User: A phenylalanine on one of the target's helices lies ringed by hydrophobic side chains from a 64-residue minibinder. The target is a PadR N-terminal domain-containing transcription regulator from Bacteroidota.

Target sequence: MSTKNYETELLTAWEETYKKGQLSFWMLLSINSQSRYVEEIQDSIKELTNGYIDCEHQSIYRSLRKFHKLEIVDFELKPGQKGPDRKYYFLTKLGKKLLQEFTARNINIFYDKKIKNLLKEITS

Starting binder: SSEYAKKIVKEFKENGIENPFQFHMALLLILKEGQKDGNAEKARKIAAEIMKEYLKLMYGDDDD

Here is the predicted structure of the unmutated complex.
């Protein structure tokens, strides 16, 4: 086996690790402007990340349970588009404030033209 | 290769990309840009080298 195949497998494992580390941000972002039930959250995360993060419902449920305990998210029961009532999750006032602060600290730097150019240069 | 990756980690830090979330976001954006440009394999290889150098800086050479 070539060293190239082994390194590719290592990279794939590392990519999966940091994709999971990003889940909380994308999940909270997916419900920032409207409430969503778990399947809609999954679809929104996939769309927001151009398919790069496609997580299981179980991972989303675990994160929602954690953030619900922390009073960062809440839910209400509403009729689903098909089938029975579903929990529609939304950000609390605290959740919106924390998402805004997190975004200012950790996301807004990537809108800087110097940063955008650096990232593009790395791939060219 | 390893020298280029070290340079990039240093440039990231100088531009405010240094905590684990910020760094992982930068790597995700590199991967997305490479995928769009048809350079996905190159982008993945470069991201792996950058990750290795970042981990050495943050946690040392052996992450047991």
């Amino acid at each position: 086996m070539s060293t190239k195949n082994y390194e590719t497998e290592l990279l794939t494992a590392w990519e999966e690790t940091y994709k999971k580390g990003q889940l909380s941000f994308w999940m909270l972002l997916s419900i920032n402007s409207q409430s969503r039930y778990v399947e809609e959250i999954q679809d929104s995360i996939k769309e927001l990340t151009n398919g790069y993060i496609d997580c299981e419902h179980q991972s989303i449920y675990r994160s929602l349970r954690k953030f619900h305990k922390l009073e960062i998210v809440d839910f209400e029961l509403k009729p689903g588009q098909k089938g029975p009532d579903r929990k529609y999750y939304f950000l609390t006032k605290l959740g919106k404030k924390l998402l805004q602060e997190f975004t200012a600290r950790n996301i807004n730097i990537f809108y800087d033209k110097k940063i955008k150019n650096l990232l593009k240069e790395i791939t060219s | 290769s390893s020298e280029y990756a070290k340079k990039i980690v240093k440039e990231f830090k100088e531009n405010g990309i240094e905590n684990p979330f910020q760094f992982h976001m930068a790597l995700l954006l590199i991967l997305k840009e490479g995928q769009k440009d048809g350079n996905a394999e190159k982008a993945r290889k470069i991201a792996a080298e950058i990750m290795k150098e970042y981990l050495k800086l943050m946690y040392g050479d052996d992450d047991d």

How do they fit together?

Expert: That residue is target Phe110, met by binder Ile17, Met25, Ala26 and Leu29. The binder's second helix supplies most of the interface. All structures and outcomes here are computed rather than measured, so real binding may differ.

User: What does the first trial, Asp37→Gln at the end of helix 2, do?

Expert: Predicted affinity rises. Asp37 only grazes target Thr123, whereas Gln37 rests against it and hydrogen-bonds to it and to the backbone of target Lys120 and Ser124. The longer amide probably helps by offering hydrogen-bond donors that aspartate lacks. This becomes the current lead.

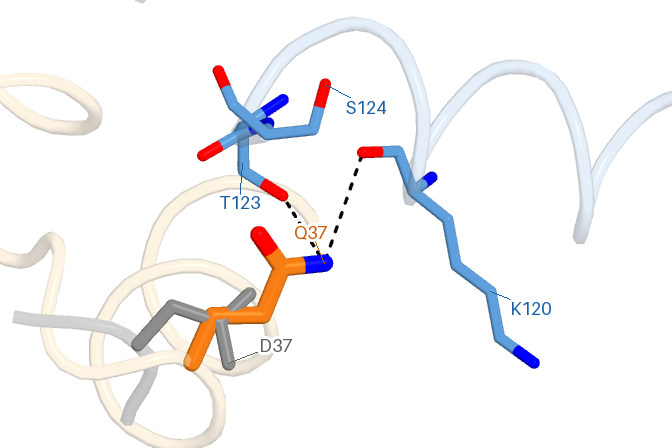
Asp37→Gln, with the old side chain gray, the new one orange, and target Lys120, Thr123 and Ser124 blue. Throughout, dashed lines are the polar contacts of just the one model drawn; some don't hold up in repeat predictions, and the text doesn't count them.

User: And Leu28→Ala with Leu29→Ile, midway along that helix?

Expert: The pair ranks lower and is dropped. Ala28 gives up leucine's packing against target Trp26 and Tyr52, while Ile29 still meets target Phe110 and Leu119. Lost hydrophobic bulk is a plausible cause, though neither mutation is tested alone.

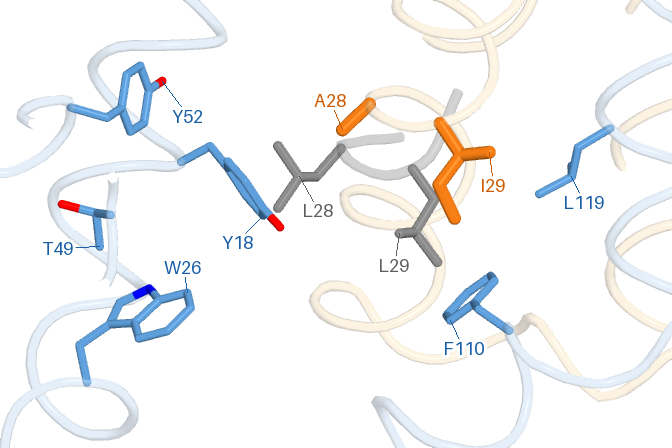
Leu28→Ala and Leu29→Ile near target Trp26, Tyr52, Phe110 and Leu119.

User: What about Ile30→Leu in helix 2 with Met51→Ile in helix 3?

Expert: That design is a poorer predicted binder, so the current lead stays. Position 30 still touches target Leu119, Ile122 and Thr123, and position 51 target Trp14, which explains little. Elsewhere, contacts with target Leu48, Ile109 and Thr123 disappear.

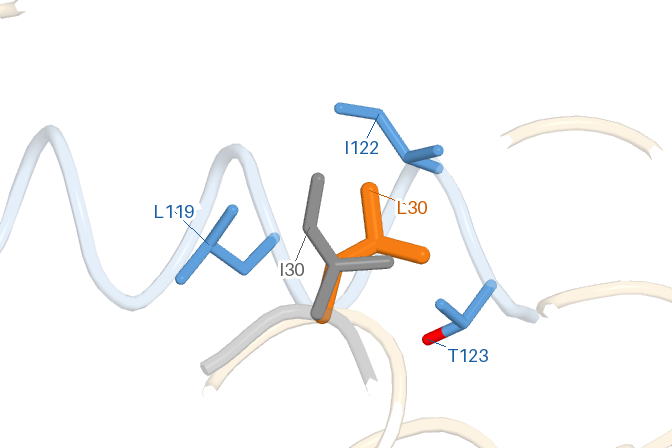
Ile30→Leu beside target Leu119, Ile122 and Thr123.

User: How does Leu31→Lys in helix 2 fare?

Expert: It comes out behind in the prediction and is set aside. Lysine keeps the packing against target Tyr52 but loses the backbone hydrogen bond to it. It forms a salt bridge with target Glu15 while binder Arg44 loses its own, so one charge pair may simply replace another.

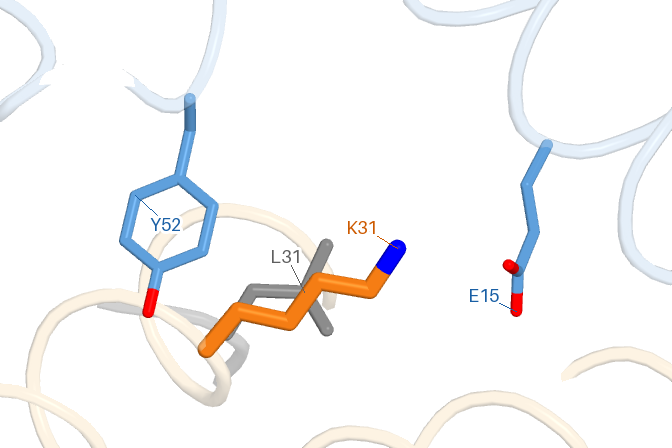
Leu31→Lys with target Glu15 and Tyr52.

User: And His24→Ser in helix 2 with Leu55→Gln in helix 3?

Expert: Together they rank higher, and both join the current lead. Histidine lies against target Tyr18 and Gln22; the smaller serine still touches the tyrosine and hydrogen-bonds to the glutamine. Position 55 meets target Trp14 either way. The new bond may help, but the credit belongs to the pair.

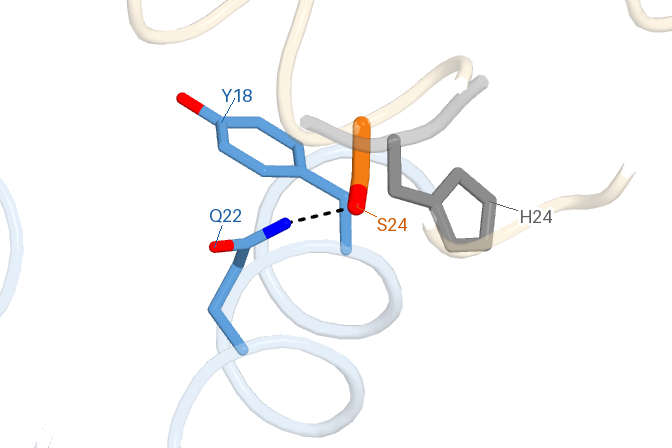
His24→Ser beside target Tyr18 and Gln22.

User: What follows from Ile17→Leu, in the loop before helix 2, with Phe21→Met early in that helix?

Expert: Predicted affinity falls sharply, and neither is kept. Ile17 covers target Ile109, Phe110 and Ile115, while Phe21 nestles among target Gln22, Phe25, Phe102, Asn106 and Ile107. The variant cannot be placed reliably, so its contacts are unknown.

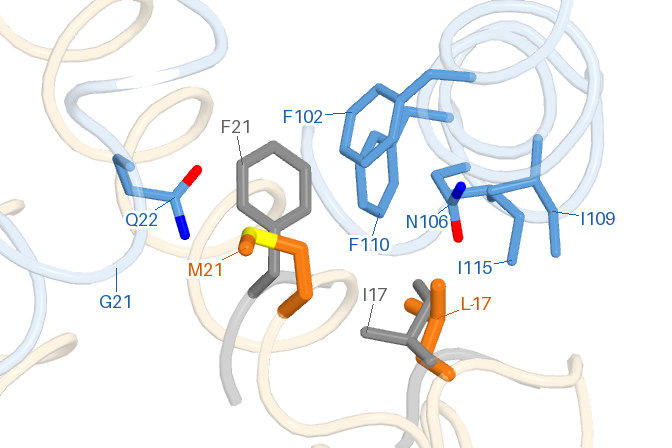
Ile17→Leu and Phe21→Met with target Gln22, Phe102, Asn106, Phe110 and Ile115.

User: What about Ala26→Ile in helix 2?

Expert: It ranks far lower and is discarded. Alanine touches target Phe110, and isoleucine also reaches target Leu119. However, binder Phe12, Asn15 and Ile17 lose contact with target Leu119, Lys114 and Ile109, respectively. The branched side chain may wedge helix 1 and the loop away.

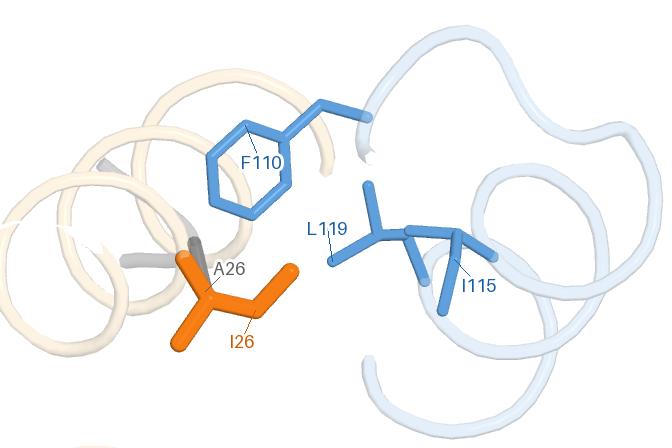
Ala26→Ile near target Phe110, Ile115 and Leu119.

User: What does Leu31→Lys do on the current lead as it now stands?

Expert: This time it is computed to be favorable and is carried forward. Lysine again keeps the packing on target Tyr52 without the backbone hydrogen bond, but forms no salt bridge. Binder Pro20 gains contact with target Tyr18, and binder Phe21 with target Gly21. The background now includes Ser24 and Gln55, which may let the helix settle differently.

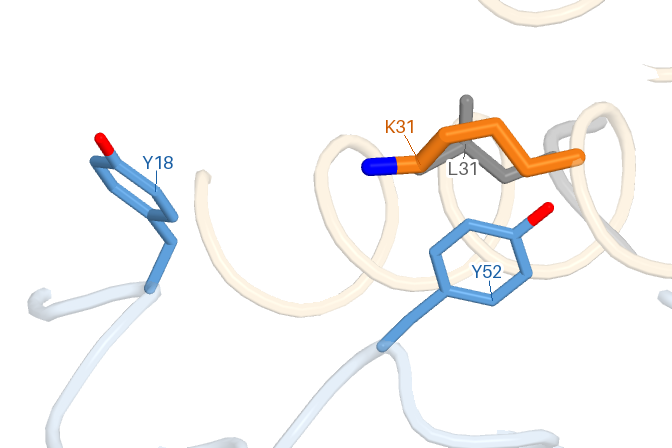
Leu31→Lys with target Tyr18 and Tyr52.

User: And Lys31→Phe with Glu33→Met, both in helix 2?

Expert: They make a much poorer predicted binder and are dropped. Phe31 scarcely reaches target Tyr52, where lysine rests. Met33 adds target Leu119 to glutamate's contacts with target Lys120 and Thr123. Both mutations remove a charge, and their effects cannot be separated.

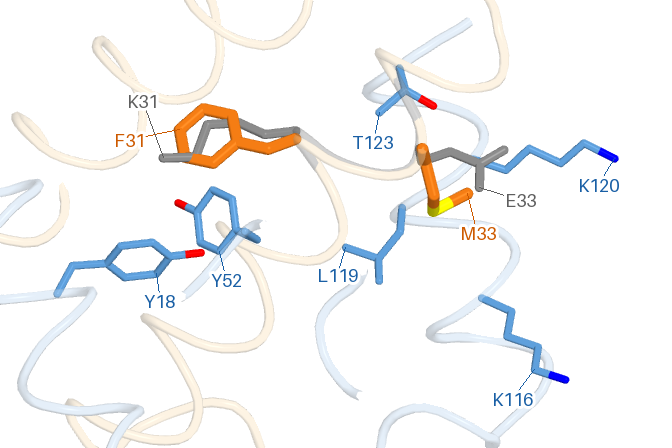
Lys31→Phe and Glu33→Met near target Tyr52, Leu119, Lys120 and Thr123, with the old binder laid onto the new pose.

User: How about Phe21→Tyr with Lys32→Pro, in the same helix?

Expert: The variant comes out far behind in the prediction, leaving the current lead unchanged. No dependable pose emerges. In the current lead, Phe21 occupies its pocket, while Lys32 touches target Asn50 and Tyr52 and hydrogen-bonds to the backbone of target Leu48. The added hydroxyl could crowd the pocket, or proline could disrupt the helix.

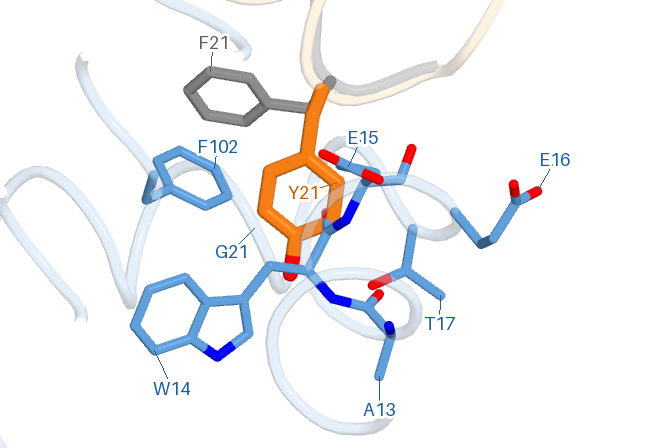
Phe21→Tyr near target Glu15, Gly21 and Phe102, with the variant laid onto the earlier pose.

User: What does binder Gln22→Asn, early in helix 2, do?

Expert: Predicted affinity falls steeply, so glutamine stays. It hydrogen-bonds to target Asn106 and the backbone of target Arg105, and leans on target Ile109. Asparagine touches only target Phe110. One methylene shorter, its amide apparently cannot reach those partners.

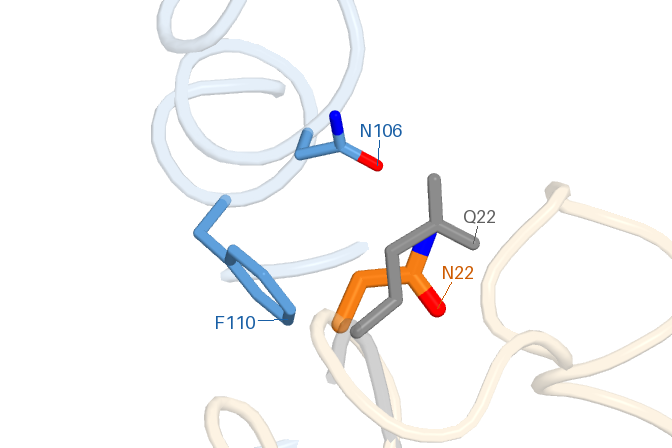
Gln22→Asn near target Asn106 and Phe110, with the old binder laid onto the new pose.

User: And Leu28→Tyr with Lys32→Tyr?

Expert: This trial is computed to be unfavorable, and neither is retained. Tyr28 keeps target Tyr52 and hydrogen-bonds to the backbone of target Thr49, but loses leucine's contact with target Trp26. Of lysine's partners, Tyr32 keeps only target Asn50. Two rings a helical turn apart may fit this surface poorly.

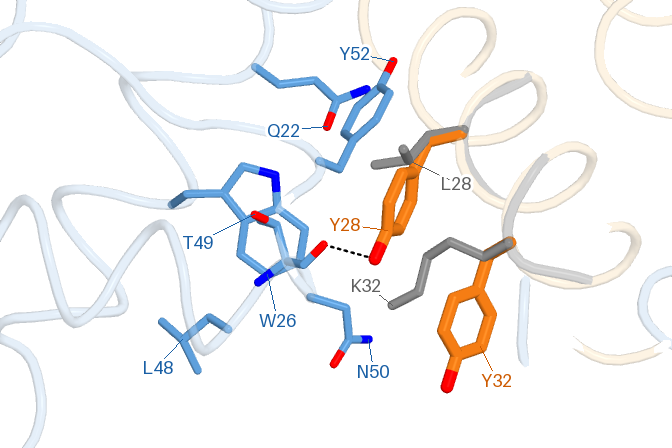
Leu28→Tyr and Lys32→Tyr near target Trp26, Thr49, Asn50 and Tyr52, with the old binder laid onto the new pose.

User: What about Phe21→Trp?

Expert: It ranks much lower and is dropped. Tryptophan keeps most of the pocket contacts and hydrogen-bonds to the backbone of target Gly21, but loses phenylalanine's packing and backbone hydrogen bond with target Glu15. Binder Asn19 also loses its bond to target Asn106, suggesting that the larger ring displaces its neighbors.

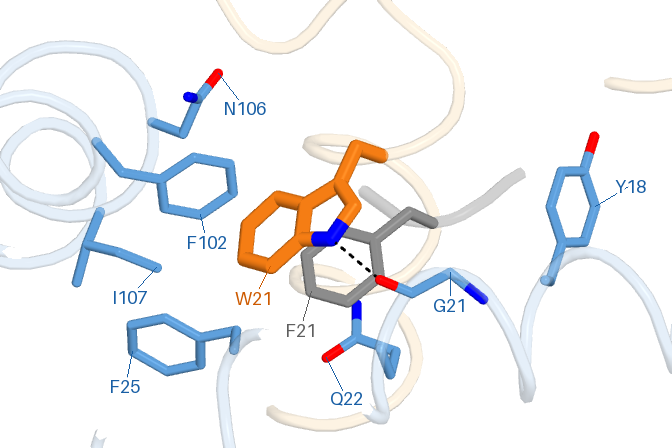
Phe21→Trp among target Gly21, Phe25, Phe102, Asn106 and Ile107.

User: How does Ile30→Leu fare with Lys32→Met?

Expert: The result is a better predicted binder and becomes the current lead. Leu30 keeps target Leu119 and Ile122 and adds target Thr123. Met32 trades the hydrogen bond to target Leu48 for packing against target Thr49, still touching target Asn50 and Tyr52. A flexible, uncharged chain may suit that patch, though neither mutation is isolated.

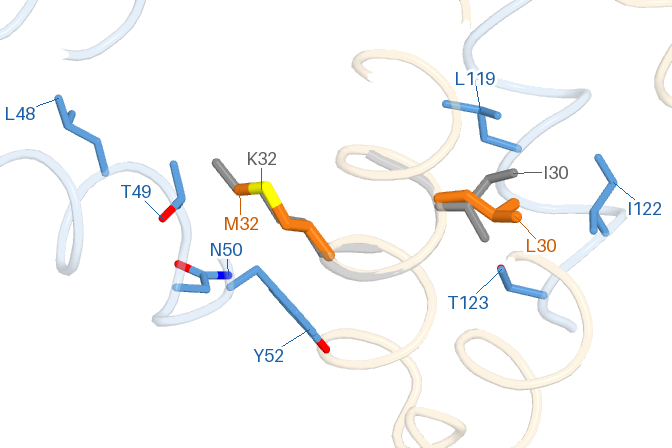
Ile30→Leu and Lys32→Met with target Thr49, Asn50, Tyr52, Leu119, Ile122 and Thr123.

User: And Phe21→Ile?

Expert: Predicted affinity falls, so phenylalanine remains. Of the ring's partners, isoleucine reaches only target Phe102 and Asn106, and binder Gln22 loses its hydrogen bond to the latter. The shorter side chain probably underfills the pocket.

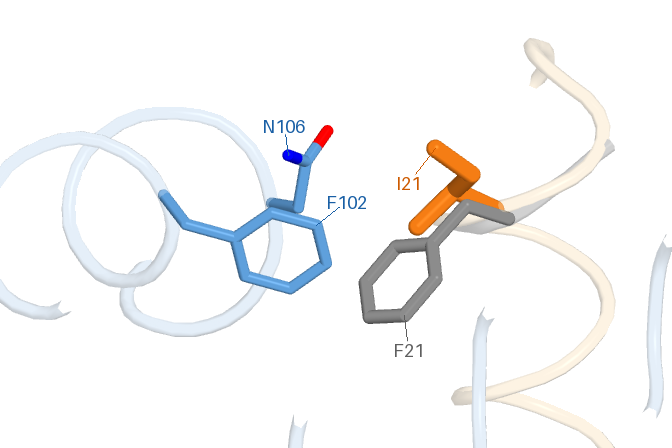
Phe21→Ile near target Phe102 and Asn106, with the old binder laid onto the new pose.

User: What about binder Gln22→Asn with Gln37→Thr?

Expert: The pair comes out behind in the prediction and is not kept. Asn22 again exchanges its hydrogen bonds for contact with target Phe110, and Thr37 loses the bonds to target Lys120, Thr123 and Ser124. Both side chains appear too short.

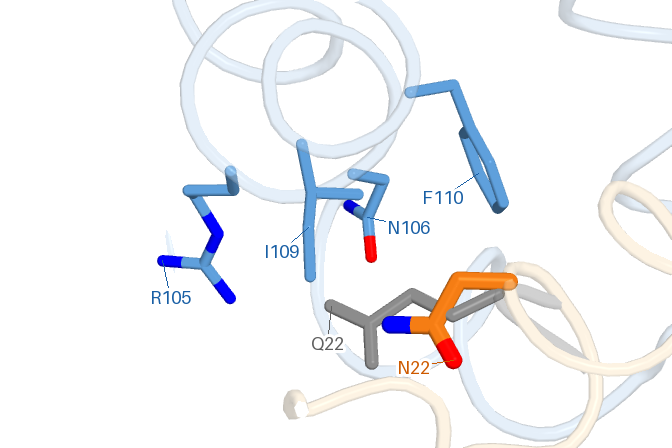
Gln22→Asn with target Arg105, Asn106, Ile109 and Phe110.

User: Which design is best overall?

Expert: The current lead, carrying His24→Ser, Ile30→Leu, Leu31→Lys, Lys32→Met, Asp37→Gln and Leu55→Gln. It ranks far higher than the start, and its interface is predicted with confidence.

Final binder: SSEYAKKIVKEFKENGIENPFQFSMALLLLKMEGQKQGNAEKARKIAAEIMKEYQKLMYGDDDD

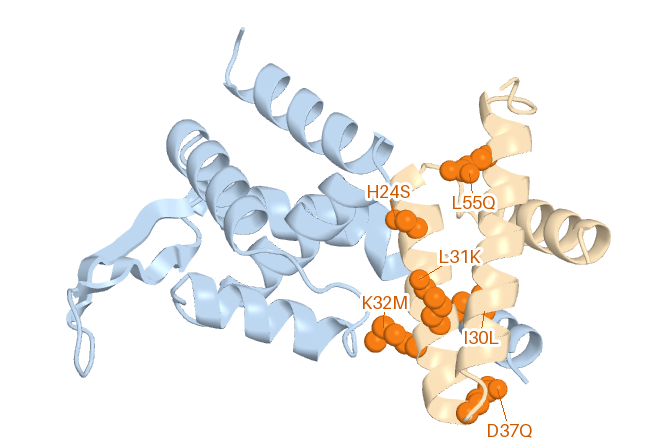
The final complex, with the target pale blue, the binder pale orange and side chains that differ from the start as orange spheres.

User: What does this target want from a binder?

Expert: The predictions favor a helix with closely fitted hydrophobic side chains and a long amide near each end. Binder position 21 prefers phenylalanine in the pocket by target Phe25 and Phe102. Glutamine at binder position 22 reaches target Arg105 and Asn106, and at 37 it bonds to the target's C-terminal end.

Between them, the favored binder keeps a small Ala26 against target Phe110, and Leu28 against target Trp26 and Tyr52. Binder Ser24 with Gln55, and Leu30 with Met32, are supported only as pairs, while Lys31 depends on its background.

The predictions argue against tryptophan or isoleucine at binder position 21, added bulk at 26, and shorter side chains at 22 or 37. A new contact is no sure gain when neighboring ones are lost.